Scientist: The target is acylphosphatase, with this sequence: MIRTHVTVHGLVQAVGFRYYARAEAQRLGVSGWIRNRVDGAVEAEIEGDEAAVDAMLGWLDEGPPGANVTSISTTEVPPTGERGFHVTG

The starting antibody Fv, numbered sequentially along each chain, is: VH: QVQLQQSGPELVKPGASVKISCKASGYTFTDNPMNWVKQRPGQGLEWIGRIDPSDGETNYSEKFKGKATLTADKSSSTAYMHLSSLTSVDSAVYFCARPKLGDLRRGAFQYWGQGTSVTVSS VL: DILLTQSPAILSVSPGERVSLSCRASQSVYMALHWYQQRTNGSPRPLIKYASIPISGIPSRFSGSGSGTDFTLNINSVESEDIADYFCQQTYELPITFGAGTKLELK

This is the structural model for those sequences.
Amino acid sequence: MIRTHVTVHGLVQAVGFRYYARAEAQRLGVSGWIRNRVDGAVEAEIEGDEAAVDAMLGWLDEGPPGANVTSISTTEVPPTGERGFHVTG
Amino acid sequence: QVQLQQSGPELVKPGASVKISCKASGYTFTDNPMNWVKQRPGQGLEWIGRIDPSDGETNYSEKFKGKATLTADKSSSTAYMHLSSLTSVDSAVYFCARPKLGDLRRGAFQYWGQGTSVTVSS
Amino acid sequence: DILLTQSPAILSVSPGERVSLSCRASQSVYMALHWYQQRTNGSPRPLIKYASIPISGIPSRFSGSGSGTDFTLNINSVESEDIADYFCQQTYELPITFGAGTKLELK
């Protein structure tokens, strides 16, 4: 189990990003949360098996149709045992 | 724009060595491992190995240990592959390739060089 | 080493047909399976990563599915520009390995 803090930059708000991300997280079995930031970025924490987190990071780096991800920042953080994937803001 | 520019074609005799370069631009060179892939004419792809430019750590396919040596020069943002003791089975196109930033460990190779043809004439 | 077996080796199609290309792994690679297109004399072009995630800029007619050992690349309606070799790749464990490919050709 690993947990990663992620910030996604680009044209990433108002394109359904958070809701597509929740669907993908559910498909991959990844837990955590995702929110829009006031500076226009999308921020998330994702937790799961290393292979699942790697796949989720791969998805976040592409984004849904209509998004334009220009960069992604990641930092490893301690796992919390969070269950489910939540849209929190 | 990420670009991987490889050195030009090599025509060499059996027993010789070659050094292929792969110059990276459009990203921070030390942020991604560089992979090398072999493709013989009319055949599939073989992974040779990879190098992490930040610390020089390498991983090789067992088949290529002793054949290929991978290095990286941070100051020129260039990865190199040295192939030794060439024989006809080493005639191939060689690619450098890397994943996208978010896909470091298990990512697809999203960026590829144009390939370097090596021909070993007997 | 994880063996990737692609079938069929050659697939002959007409434009507009829906096709499915198979890749089977000798052991589970979970979702770490990727698809590439390679045209004659070209570099591999990534299409789908992690079994089902389309690469930005890839035509929507391409899609991928599967997990574990059985994976499929679908082309919903083949166009003449899709004539190429298609390879699968696993990155779950070293050494990274590729399938031998499926050649897609016109009837």

Colleague: All structures and binding effects here are predicted by computation, not measured in a laboratory.

Scientist: Take light Lys49→Tyr + light Ser56→Tyr. Framework Lys49 salt-bridges target Glu62 and hydrogen-bonds to the backbone of target Gly58, while Ser56 in CDR-L2 hydrogen-bonds to Glu62. Does this variant retain less affinity than the starting design?

Colleague: Yes, it is predicted to retain less, and has no reliable pose. Bulky, neutral rings probably suit that carboxylate less than a positive charge and a small hydroxyl do.

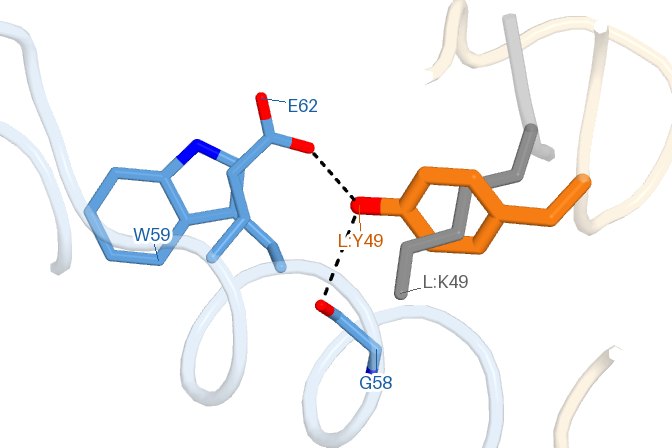
Light Lys49→Tyr near target Gly58, Trp59 and Glu62, with the old side chain gray, the new one orange and target residues blue. In every panel, a dashed line is a polar contact in that particular model; the description keeps to bonds found in a majority of the models.

Scientist: Heavy Leu101→Glu + heavy Arg105→Lys are both in CDR-H3. Leu101 grazes target Asp61 and Ile72; Arg105 salt-bridges target Glu50 and Asp54. What happens to complex formation?

Colleague: It is predicted to be disfavoured, with the placement uncertain. Glutamate may repel Asp61, and lysine lacks arginine's broad hydrogen-bonding head, but their effects cannot be separated.

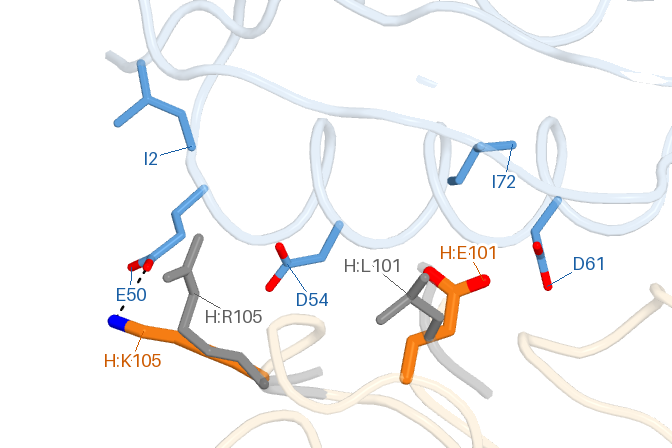
Heavy Leu101→Glu + heavy Arg105→Lys with target Glu50, Asp54, Asp61 and Ile72.

Scientist: Heavy Arg105→Val + light Tyr50→Leu replaces that same arginine and a CDR-L2 ring lying against target Asp54, Ala55 and Gly58. How is the bound state affected?

Colleague: It is predicted to be destabilised, and no clear arrangement emerges. Valine cannot pair with acids, and leucine may cover the helix less well than a flat ring.

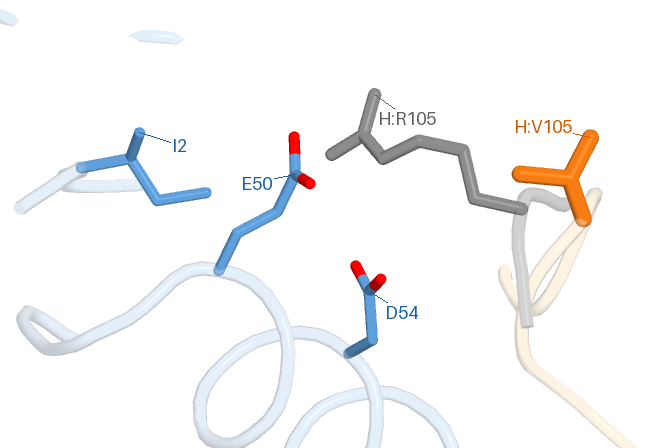
Heavy Arg105→Val, laid onto the earlier design's pose, near target Glu50 and Asp54.

Scientist: Heavy Arg106→Lys + light Tyr50→Met changes that ring again, plus a CDR-H3 arginine that salt-bridges target Glu50 and Asp54 and contacts Ala51. Is affinity lower than the incumbent's?

Colleague: Yes, predicted affinity falls, and the docking is doubtful. The charge is preserved, so the cost may lie in losing the flat shape of either side chain.

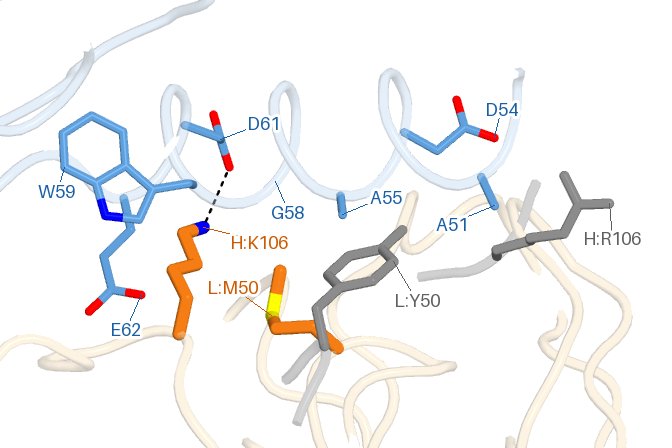
Light Tyr50→Met + heavy Arg106→Lys with target Ala51, Asp54, Ala55 and Gly58.

Scientist: Heavy Arg105→Tyr + light Ile53→Ser alters the arginine paired with target Glu50 and Asp54, and a CDR-L2 residue resting on target Trp59. What do you predict for complex formation?

Colleague: It is predicted to be disfavoured, without a dependable pose. Losing either a charge pair or the hydrophobic cover over Trp59 could account for that.

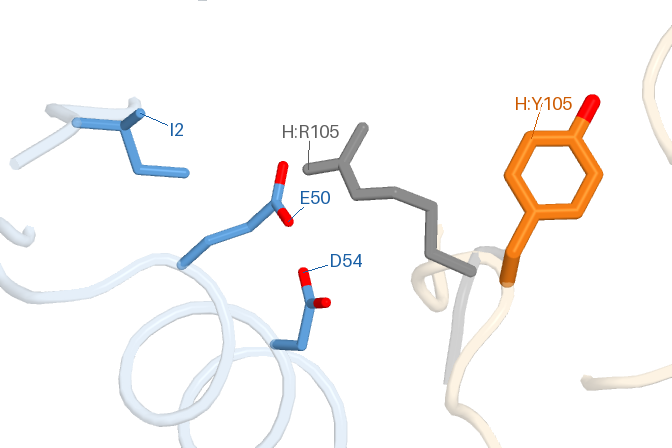
Heavy Arg105→Tyr, laid onto the earlier design's pose, beside target Glu50 and Asp54.

Scientist: Heavy Leu104→Ile changes a CDR-H3 residue with no consistent target contact. What is the impact on the bound state?

Colleague: It is predicted to be stabilised, and this variant becomes the incumbent. Ile104 packs against target Asp54 and Leu57. Branching closer to the backbone probably puts its hydrophobic bulk where the helix can meet it.

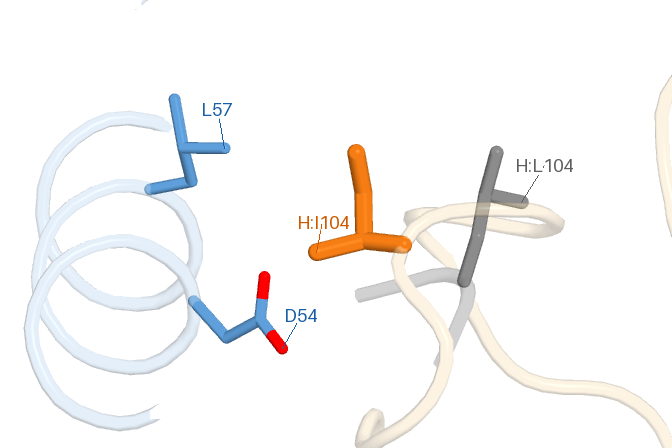
Heavy Leu104→Ile beside target Asp54 and Leu57.

Scientist: Now heavy Arg105→Tyr alone. In the incumbent, the arginine lies against target Glu50 and salt-bridges it. Does the variant retain less affinity?

Colleague: Yes, far less is predicted, and its position on the target is unresolved. This isolates the mutation. Since the lysine and valine variants also fell behind, albeit with other changes, I infer that this acidic patch suits arginine's combination of reach and charge.

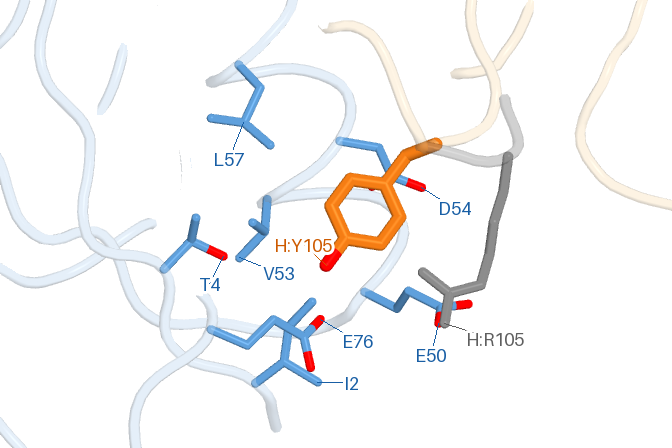
Heavy Arg105→Tyr, laid onto the earlier design's pose, near target Glu50, Val53, Asp54 and Leu57.

Scientist: Light Lys49→Thr replaces the lysine that bonds to target Glu62 and the Gly58 backbone. How does complex formation respond?

Colleague: It is predicted to be strongly disfavoured, with no trustworthy pose. Threonine is short and uncharged, so it probably cannot span those partners. The earlier tyrosine also lacked the charge. Even a framework residue can evidently matter greatly.

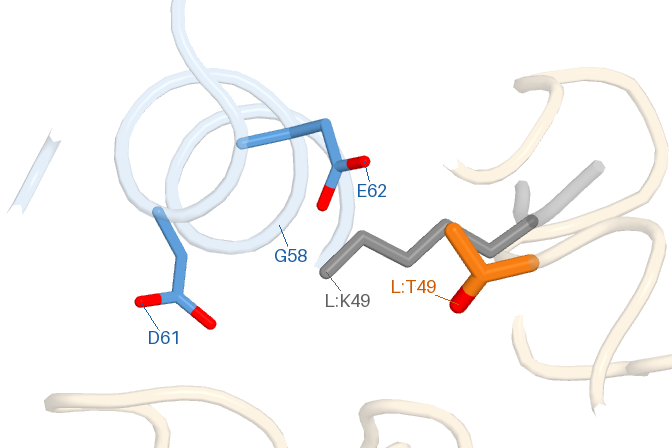
Light Lys49→Thr near target Gly58, Asp61 and Glu62.

Scientist: Consider heavy Ile104→Leu + light Tyr30→Trp. Ile104 packs on target Asp54 and Leu57, while Tyr30 in CDR-L1 only brushes target Ala51. How would you characterise the bound state?

Colleague: It is predicted to be greatly destabilised, and the geometry is uncertain. Restoring leucine undoes an earlier gain. The larger tryptophan may add crowding, though it is never tried alone.

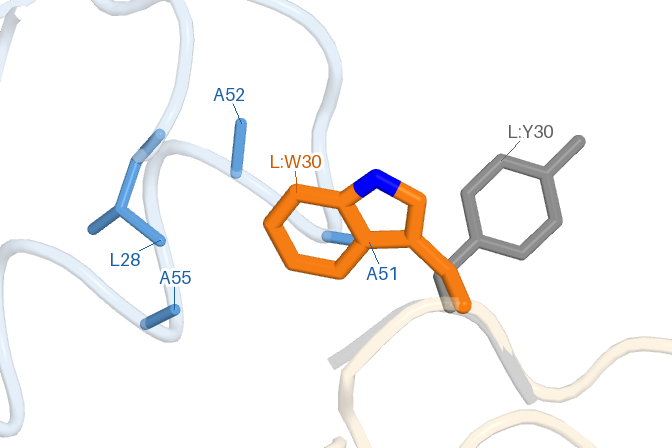
Light Tyr30→Trp near target Leu28, Ala51, Ala52 and Ala55.

Scientist: In light Tyr50→Ala + light Ile55→Leu, the tyrosine covers target Asp54, Ala55 and Gly58, and its CDR-L2 neighbour scarcely reaches target Glu62. Is affinity reduced?

Colleague: Yes, sharply in the prediction, and no convincing pose remains. Small target residues leave a shallow surface that a ring can probably cover better than alanine, leucine or methionine. Still, every Tyr50 replacement comes with a second mutation.

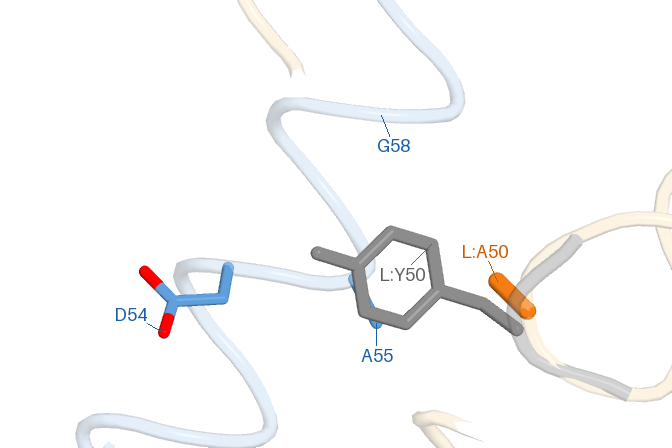
Light Tyr50→Ala facing target Asp54, Ala55 and Gly58.

Scientist: Light Ser52→Trp + light Pro54→Asn are both in CDR-L2. Ser52 hydrogen-bonds to target Arg27, and Pro54 grazes target Glu62. What is the outcome for complex formation?

Colleague: It is predicted to be strongly favoured, and both mutations enter the incumbent. Trp52 packs against Arg27, Asn54 remains marginal, and light Tyr30 gains a hydrogen bond to the backbone of target Leu28. An indole against arginine plausibly offers more surface than serine, and perhaps cation–π attraction, but Asn54 could contribute through loop shape.

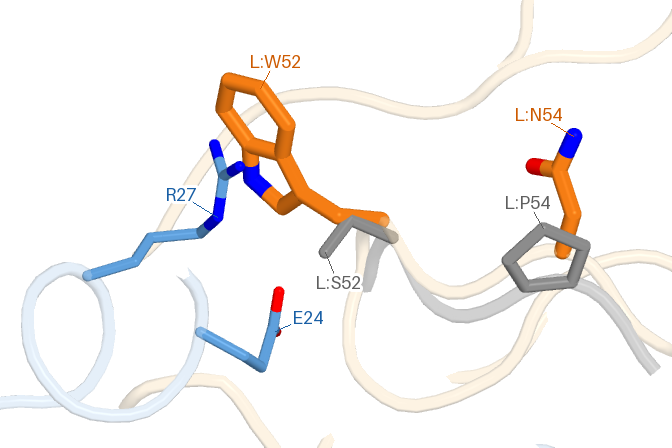
Light Ser52→Trp + light Pro54→Asn with target Glu24 and Arg27.

Scientist: Try heavy Arg106→Phe + light Trp52→Ser. Arg106 salt-bridges target Glu50 and Asp54 and contacts Ala51; Trp52 lies on target Arg27. What becomes of the bound state?

Colleague: It is predicted to be destabilised, so the incumbent stays. Phe106 packs against Glu50, Ala51 and Asp54, and its backbone hydrogen-bonds to Asp54. Ser52 regains its bond to Arg27. Salt bridges disappear between heavy Arg105 and Asp54, and between heavy Lys100 and target Glu62. Giving up the tryptophan may be the cost, but neither mutation is isolated.

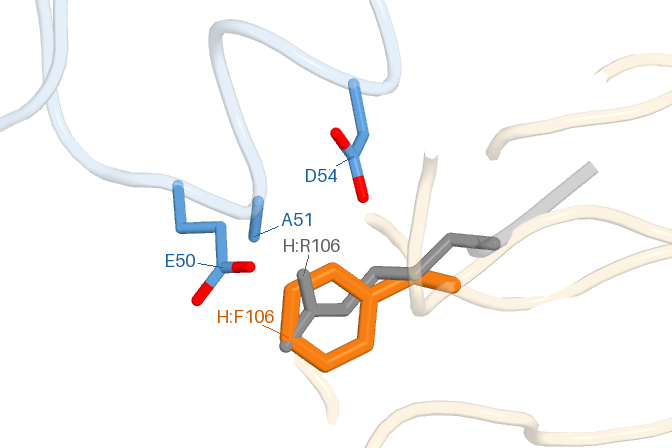
Heavy Arg106→Phe with target Glu50, Ala51 and Asp54.

Scientist: Light Met31→Tyr changes a CDR-L1 residue now only lightly touching target Leu28. Does it retain less affinity than the incumbent?

Colleague: No, predicted affinity is about the same, and Met31 stays. Tyr31 packs against target Arg27 and Leu28, but heavy Lys100 and Gln110 lose their bonds to target Glu62, and light Tyr50 loses one to the backbone of target Asp54. Gains and losses appear to cancel.

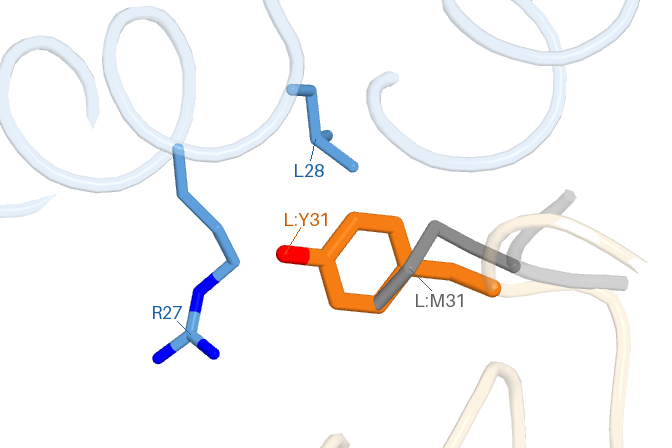
Light Met31→Tyr beside target Arg27 and Leu28.

Scientist: With heavy Gly102→Pro + light Asn54→Pro, both old residues are peripheral: Gly102 in CDR-H3 skims target Leu57, Asp61 and Ile72, and Asn54 skims target Glu62. How does complex formation fare?

Colleague: It is predicted to be strongly disfavoured. Pro102 makes no lasting contact, and Pro54 remains marginal. Light Lys49 gains a salt bridge to target Asp61, but heavy Lys100 and Gln110 release Glu62, and heavy Arg105 stops packing on target Asp54. Proline restricts the backbone, so either loop may be reshaped.

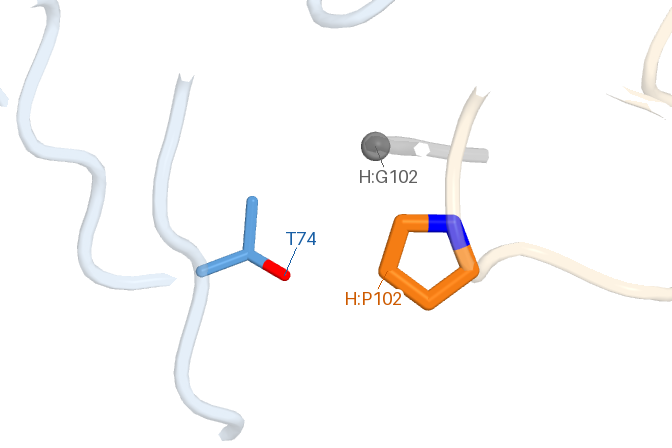
Heavy Gly102→Pro near target Thr74, with the old binder laid onto the new pose.

Scientist: And heavy Gly102→Pro alone, replacing that glycine at the edge of target Leu57, Asp61 and Ile72? What is its impact on the bound state?

Colleague: A large destabilisation is predicted. Pro102 again has no settled contact, and the same interactions are lost, so this mutation suffices for a steep drop. A stiffer CDR-H3 may fit poorly with its present side chains. The contacts alone do not explain the size, since the Tyr31 variant tolerates the same Glu62 losses.

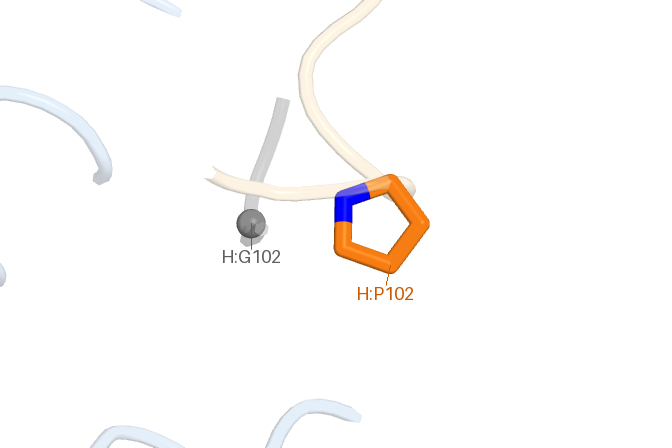
Heavy Gly102→Pro, with the old binder laid onto the new pose and no target residue close enough to draw.

Scientist: Heavy Gly102→Pro + heavy Arg106→Phe changes that peripheral glycine and the arginine bridging target Glu50 and Asp54. Does this variant retain less affinity?

Colleague: No, it is predicted to hold more, and both mutations are kept. Pro102 still lacks steady contact, while Phe106 packs against target Glu50, Ala51 and Asp54. The backbones of heavy Arg105 and Phe106 hydrogen-bond to Asp54, and light Met31 reaches Ala51. This comes despite losing the Arg106 salt bridges, along with those from Arg105 to Asp54 and heavy Lys100 to target Glu62.

Phe106 turns a damaging proline variant into an improvement, perhaps because the ring suits the stiffened loop. Without Phe106 tried alone, it is unclear whether the proline helps or is merely tolerated.

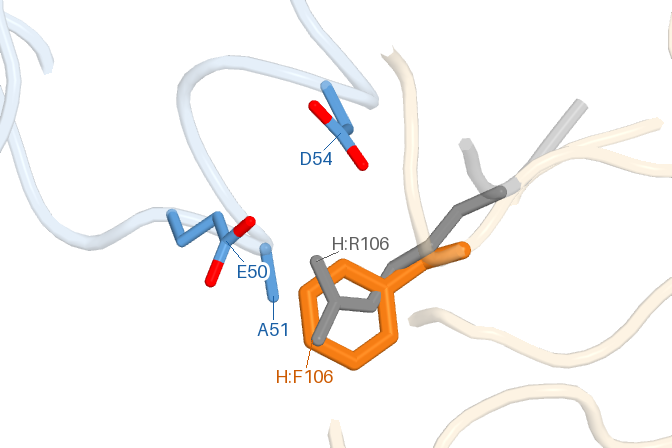
Heavy Arg106→Phe against target Glu50, Ala51 and Asp54.

Scientist: Which design is best overall?

Colleague: This one, carrying heavy Gly102→Pro + heavy Leu104→Ile + heavy Arg106→Phe + light Ser52→Trp + light Pro54→Asn. It has a confidently modelled interface and is predicted to bind far better than the start: VH: QVQLQQSGPELVKPGASVKISCKASGYTFTDNPMNWVKQRPGQGLEWIGRIDPSDGETNYSEKFKGKATLTADKSSSTAYMHLSSLTSVDSAVYFCARPKLPDIRFGAFQYWGQGTSVTVSS VL: DILLTQSPAILSVSPGERVSLSCRASQSVYMALHWYQQRTNGSPRPLIKYAWINISGIPSRFSGSGSGTDFTLNINSVESEDIADYFCQQTYELPITFGAGTKLELK

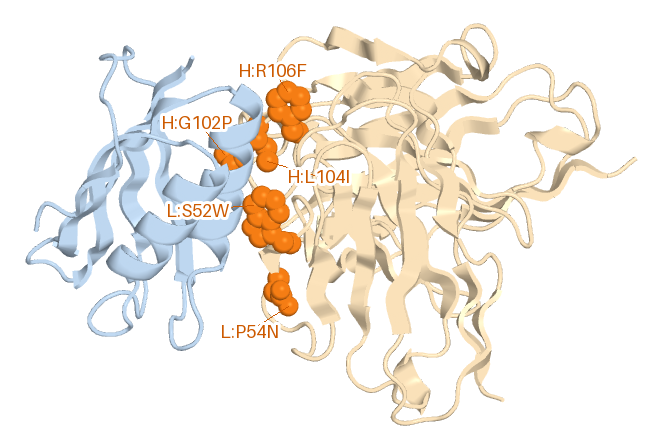
The whole final complex, with the target pale blue, the binder pale orange and side chains that differ from the start as orange spheres.

Scientist: What does this target want from a binder?

Colleague: The predictions favour specific charge pairs along an acidic helix: heavy Arg105 with target Glu50, heavy Lys100 with target Asp61, and light Lys49 with target Glu62, which also accepts hydrogen bonds from light Ser56. The single replacements at Arg105 and Lys49 make those the best-supported requirements.

Around them, the predictions favour rings and branched hydrophobic side chains. Light Tyr50 covers target Asp54 and Ala55, heavy Ile104 meets Asp54, and light Ile53 rests on target Trp59. Light Trp52 packs against target Arg27 and Leu28 and hydrogen-bonds to Glu24. Heavy Phe106 shows that packing and backbone hydrogen bonds can stand in for salt bridges, at least alongside Pro102.

They argue against neutralising heavy Arg105 or light Lys49, probably against losing the light Tyr50 ring or placing an acid near target Asp61, and against introducing heavy Pro102 while Arg106 remains.